# Shaping a Nanobody Against a DUF3969 Domain

A protein surface that mixes carboxylates with hydrocarbon side chains poses a chemical problem. Covering the hydrocarbon releases water at a profit, but covering a carboxylate is costly unless another polar partner replaces that water. The largely helical site considered here, on a DUF3969 domain-containing protein from Psychrobacter, is such a surface.

Target sequence: MNSNDMIVSTFLIGIIRLLRLGEISIDQAHFLIFCPGALSRIEENNDLKGLAPIITQALELEDILSILGIEKYQQELTQLEQILVKRLTFDGHEFL

Starting nanobody: QVQLQESGGGLVAAGGSLRLSCAASGNILSNHVMGWYRQAPGKERELVASILLRGFTYYADSVKGRFTISRDNAKNTVYLAMASLKPEDTAVYYCAAALMGRGLRRLRERQRPDYWGQGTQVTVSS

All structures and outcomes below come from computer prediction, with no laboratory measurement. Residues are numbered sequentially along each chain rather than by an antibody scheme. Swaps are always in the nanobody, and each mutant is compared with the baseline, the best design up to that point.

## 1. L99I/L104D

This pair of CDR3 swaps is computed to be strongly unfavorable, and neither is kept. I99 touches target P36 just as leucine does. However, the original L104 rests against target D63 and I67 and hydrogen-bonds to D63 through its backbone, whereas D104 loses these contacts and the pose shifts. Repulsion between the new carboxylate and target D63 is a plausible cause.

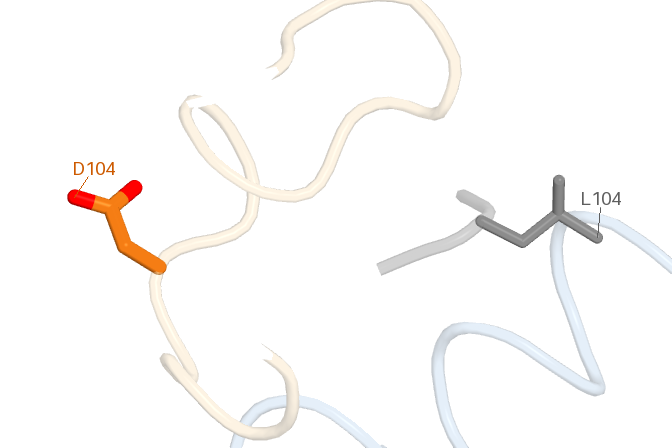
L104D, with the old binder laid onto the new pose and no target residue near enough to draw; close-ups show old side chains in gray, new ones in orange and target residues in blue. Each close-up shows one of several predicted models, with close polar atoms joined by dashes; the discussion ignores those that don't recur across predictions.

## 2. L53A/R54I

These CDR2 swaps give a poorer predicted binder and are dropped. Both positions keep their backbone hydrogen bonds to target E60, but alanine gives up leucine's side-chain contact with it. Isoleucine touches target Q57 and E60 yet cannot reproduce arginine's salt bridge to target E76, so the missing charge may matter.

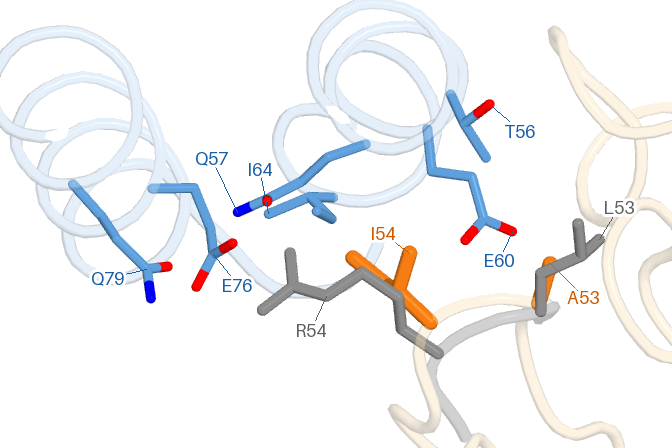
L53A/R54I among target T56, Q57, E60, I64, E76 and Q79.

## 3. L53I/R105K

The predicted effect is neutral, and the baseline stands. I53 meets target E60 as leucine does, while K105 preserves both the salt bridge to target E62 and the backbone hydrogen bond to target D63. Each swap conserves chemical character, which probably explains the tolerance.

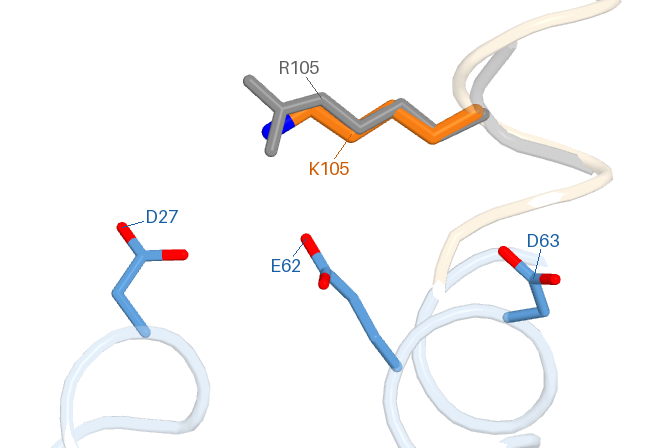
R105K beside target D27, E62 and D63.

## 4. L52A/M100H/L104Y

The triple mutant is a poorer predicted binder and is set aside. L52 spans target E60, D63 and I67, but alanine only grazes E60. M100 lies along target T56, L59 and E60, whereas histidine retains only L59. Y104 keeps leucine's contacts and adds target S66, so the thinner packing at 52 and 100 is the likelier fault.

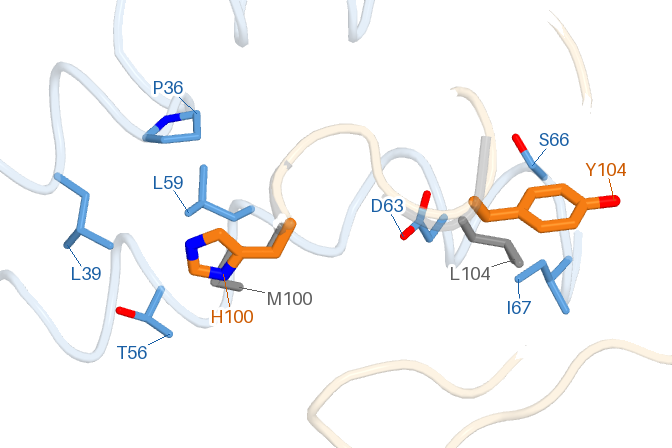
M100H and L104Y with target P36, L39, T56, L59, D63, S66 and I67.

## 5. M100I/P113A

This CDR3 pair is computed to be favorable and enters the baseline. I100 touches the same target residues as methionine, T56, L59 and E60, while position 113 makes no lasting contact before or after. The contacts therefore do not explain the gain. A less flexible side chain at 100 or altered loop freedom at 113 could contribute.

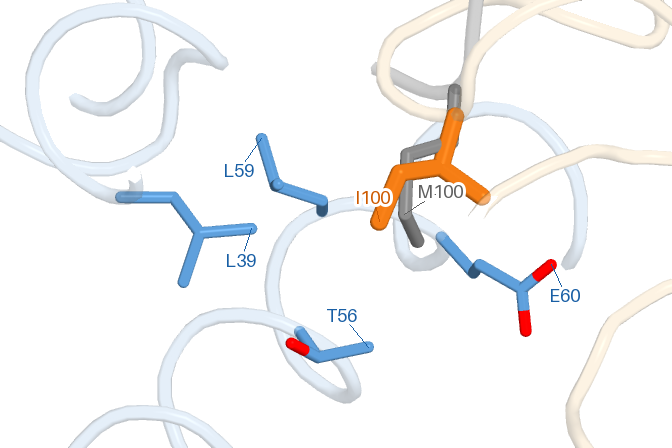
M100I against target L39, T56, L59 and E60.

## 6. G101Y/L104F

A better predicted binder results, and both swaps are carried forward. G101 only brushes target L59, whereas tyrosine reaches target H30, C35 and P36. F104 preserves leucine's contacts with target D63 and I67, and the nanobody's R102 gains a hydrogen bond to target H30. The extra surface covered by the tyrosine ring is an attractive explanation, although either swap may contribute.

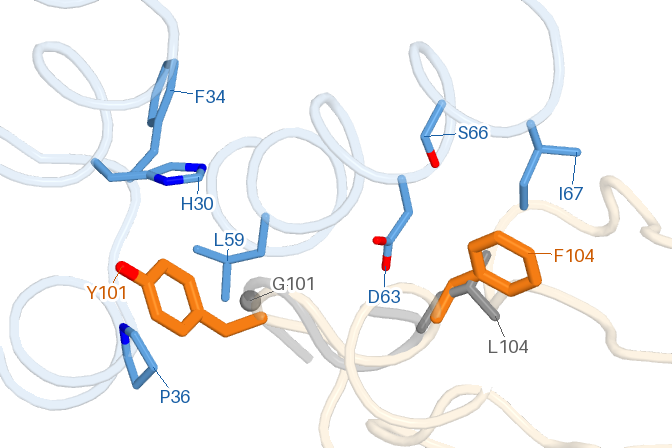
G101Y/L104F with target H30, F34, P36, L59, D63, S66 and I67.

## 7. V33Y/L53Y

Together these swaps are computed to be highly unfavorable, and they are discarded. In the baseline, V33 of CDR1 lightly touches target E60 and D63, and the L53 backbone bonds to E60. The mutant cannot be placed reliably on the target, so its contacts are unknown. Two large rings may crowd this region.

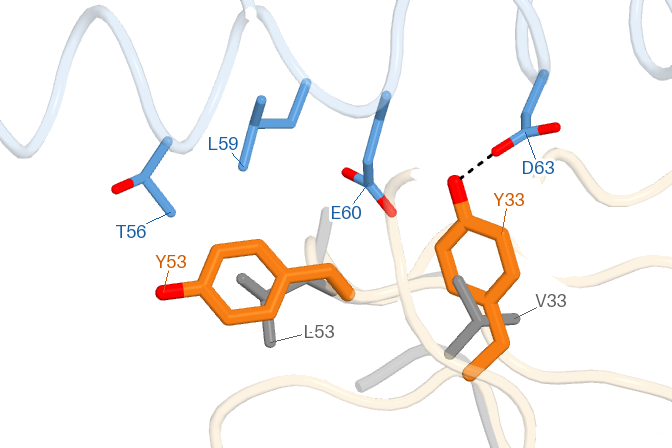
V33Y/L53Y near target T56, L59, E60 and D63.

## 8. G103N/F104V

This mutant is a much poorer predicted binder, leaving the baseline unchanged. The backbones of G103 and F104 both hydrogen-bond to target D63, and both bonds disappear. N103 finds no stable partner, and V104 leaves target I67 for target F31. Glycine may permit a close approach or backbone turn that asparagine disrupts, though valine could share the blame.

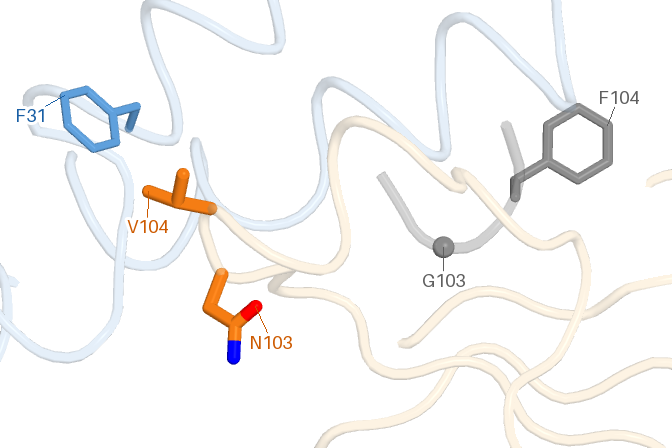
G103N/F104V near target F31, with the old binder laid onto the new pose.

## 9. F56Y/Y101G/F104A

The combination is computed to be unfavorable and is not adopted. Y56 retains phenylalanine's contacts with target I64, L68 and E76, adding K72 and a hydrogen bond to E76. Meanwhile, G101 abandons target H30, C35 and P36, and A104 keeps its backbone bond to target D63 but falls short of I67. Losing the CDR3 rings apparently outweighs any benefit from the new hydroxyl.

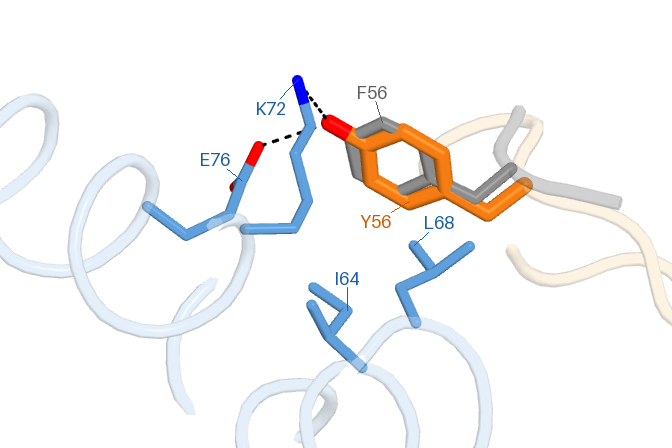
F56Y beside target I64, L68, K72 and E76.

## 10. N31T/L53V/R54K

These swaps yield a better predicted binder, which becomes the baseline. Position 31 stays clear of the target. V53 keeps the backbone bond to target E60 and also nestles against that residue. K54 gives up arginine's contacts with target Q57 and Q79, but retains its own backbone bond to E60 and the salt bridge to target E76, against which it now lies. A closer local fit may be responsible, but no swap is isolated.

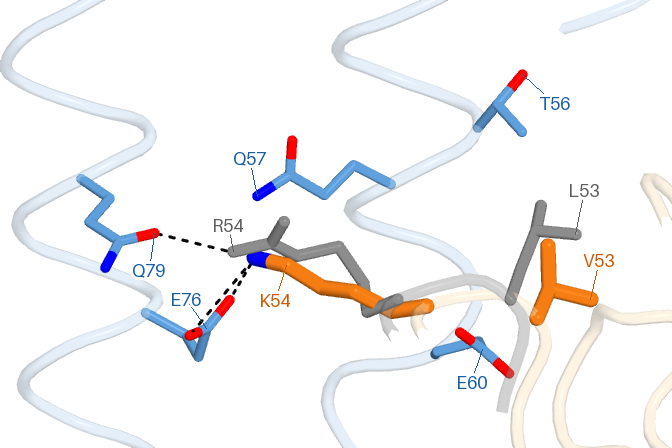
L53V/R54K among target T56, Q57, E60, E76 and Q79.

## 11. V33T/L99P/R108L

Predicted binding is essentially unchanged, so the baseline remains. V33 skims target E60 and D63, and the similarly sized threonine still skims E60. Position 99 has no persistent contact in either form, and R108L removes only a glancing touch with target S66. These side chains seem to contribute little directly.

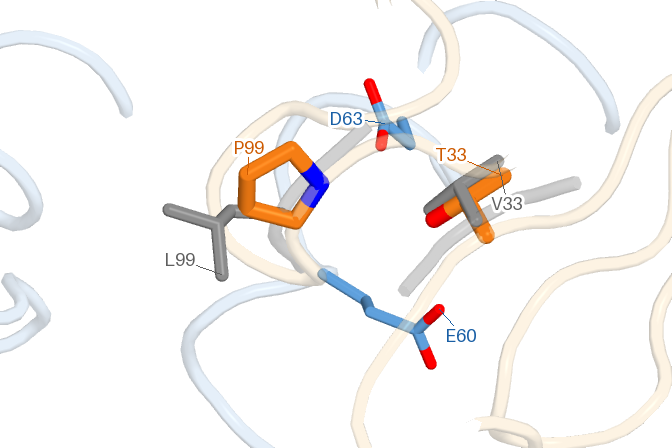
V33T and L99P with target E60 and D63.

## 12. V53P/R102H/R108Q

The set is computed to be strongly unfavorable and is rejected. P53 still touches target E60 but loses the backbone hydrogen bond, as expected for a residue without an amide hydrogen. H102 stays against target H30 and E62, but hydrogen bonds to E62 replace arginine's salt bridges to target D27 and E62. The nanobody's G103 and R105 also lose their backbone bonds to target D63. Q108 merely forfeits the faint contact with target S66, so the other swaps are the stronger suspects.

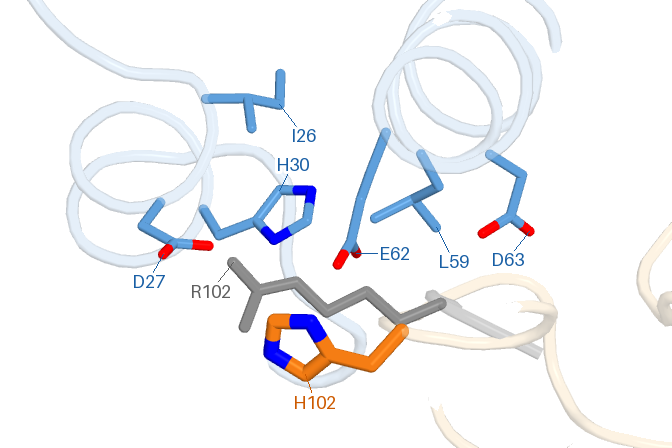
R102H among target I26, D27, H30, L59, E62 and D63.

## 13. H32Y/E109Q

This mutant is about as good a predicted binder as the baseline, which is retained. Neither position 32 in CDR1 nor 109 in CDR3 engages the target before or after. Removing a negative charge brings no evident benefit here, presumably because E109 lies outside the interface.

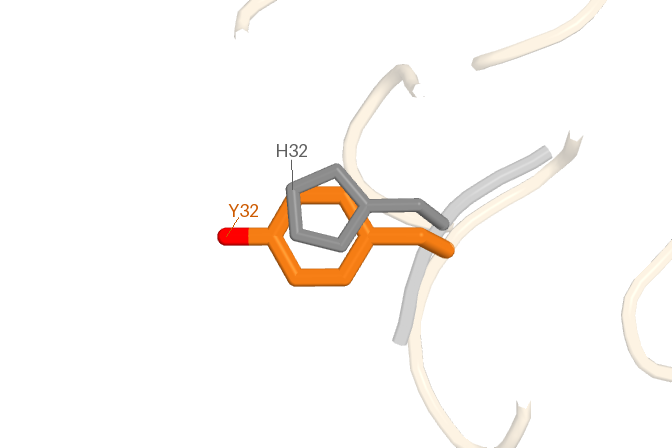
H32Y, with no target residue close enough to draw.

## 14. G103N/F104L/R105F

A far poorer predicted binder results, and the swaps are dropped. The backbones at 103, 104 and 105 all lose target D63. F105 cannot replace arginine's salt bridge to target E62, and L104 moves from target I67 to F31. Because leucine sits normally at 104 in the starting design, and a similar displacement occurs in mutant 8, suspicion falls on the shared G103N.

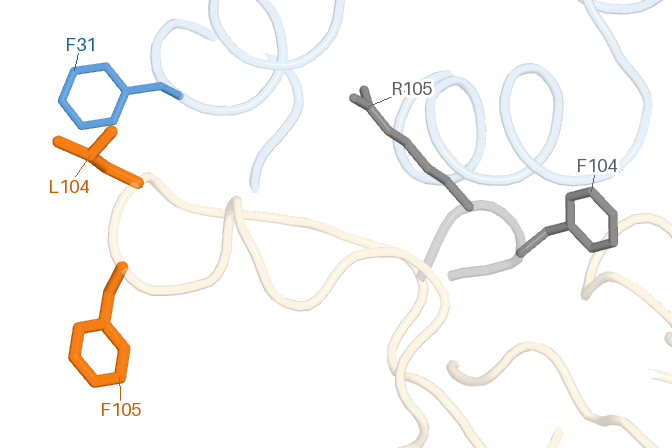
F104L and R105F near target F31, with the old binder laid onto the new pose.

## 15. K54N/R102H

Both swaps together are computed to be unfavorable, and neither is kept. N54 retains the backbone bond to target E60 but loses target E76. H102 again touches target H30 and hydrogen-bonds to E62, without arginine's salt bridges. Neutral polar groups appear to be inadequate substitutes for these cations. The penalty is smaller than in mutant 12, which suggests that proline at 53 adds damage there.

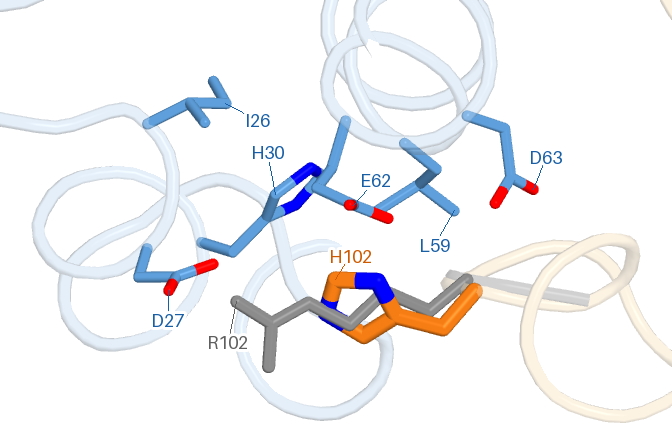
R102H with target I26, D27, H30, L59, E62 and D63.

## 16. K54G/Y101G/F104L

This mutant is a much poorer predicted binder and does not replace the baseline. G54 keeps the backbone bond to target E60 but loses the E76 salt bridge, and G101 vacates target H30, C35 and P36. L104 preserves the contacts with target D63 and I67, so the glycine swaps probably account for most of the decline.

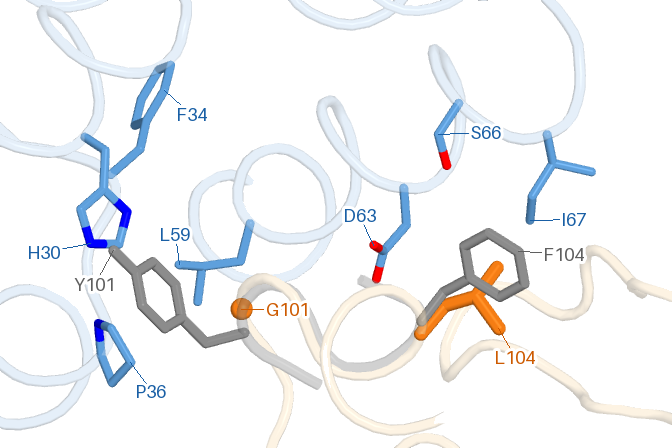
Y101G and F104L with target H30, F34, P36, L59, D63, S66 and I67.

## What the target asks of a binder

The best design is mutant 10, carrying N31T/L53V/R54K/M100I/G101Y/L104F/P113A. It is a far better predicted binder than the starting nanobody, and its interface is modelled with confidence.

Final sequence: QVQLQESGGGLVAAGGSLRLSCAASGNILSTHVMGWYRQAPGKERELVASILVKGFTYYADSVKGRFTISRDNAKNTVYLAMASLKPEDTAVYYCAAALIYRGFRRLRERQRADYWGQGTQVTVSS

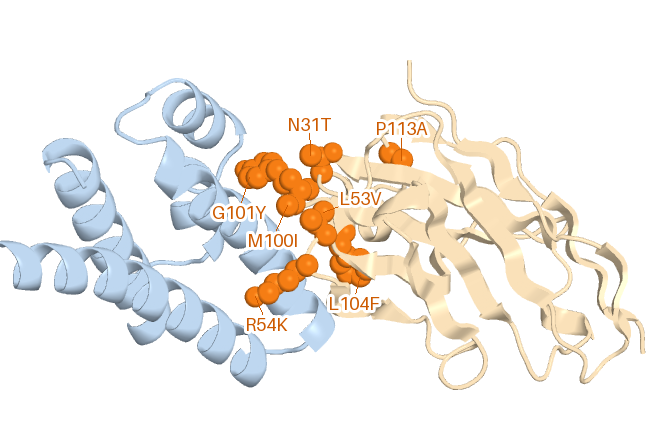
The final complex, with the target in pale blue, the nanobody in pale orange and side chains that differ from the start as orange spheres.

The predictions favor an interface carried by CDR2 and CDR3, with cations facing the target's acids: lysine at 54 for E76, arginine at 102 for D27 and E62, and arginine or lysine at 105 for E62. Backbone hydrogen bonds matter too, from nanobody positions 53 and 54 to target E60 and from 103 through 105 to target D63. A modest aliphatic residue at 53 and glycine at 103 suit this arrangement.

Nonpolar packing completes the fit. The nanobody's L52, Y58 and F104 cover target I67, its F56 meets target I64 and L68, its I100 lies against target L59, and its Y101 reaches target H30, C35 and P36.

Although the swaps are tested only in combination, the predictions argue against an acid at 104, asparagine at 103, proline at 53, paired bulky rings at 33 and 53, trimming the large packing residues, and neutralizing the cations that form salt bridges.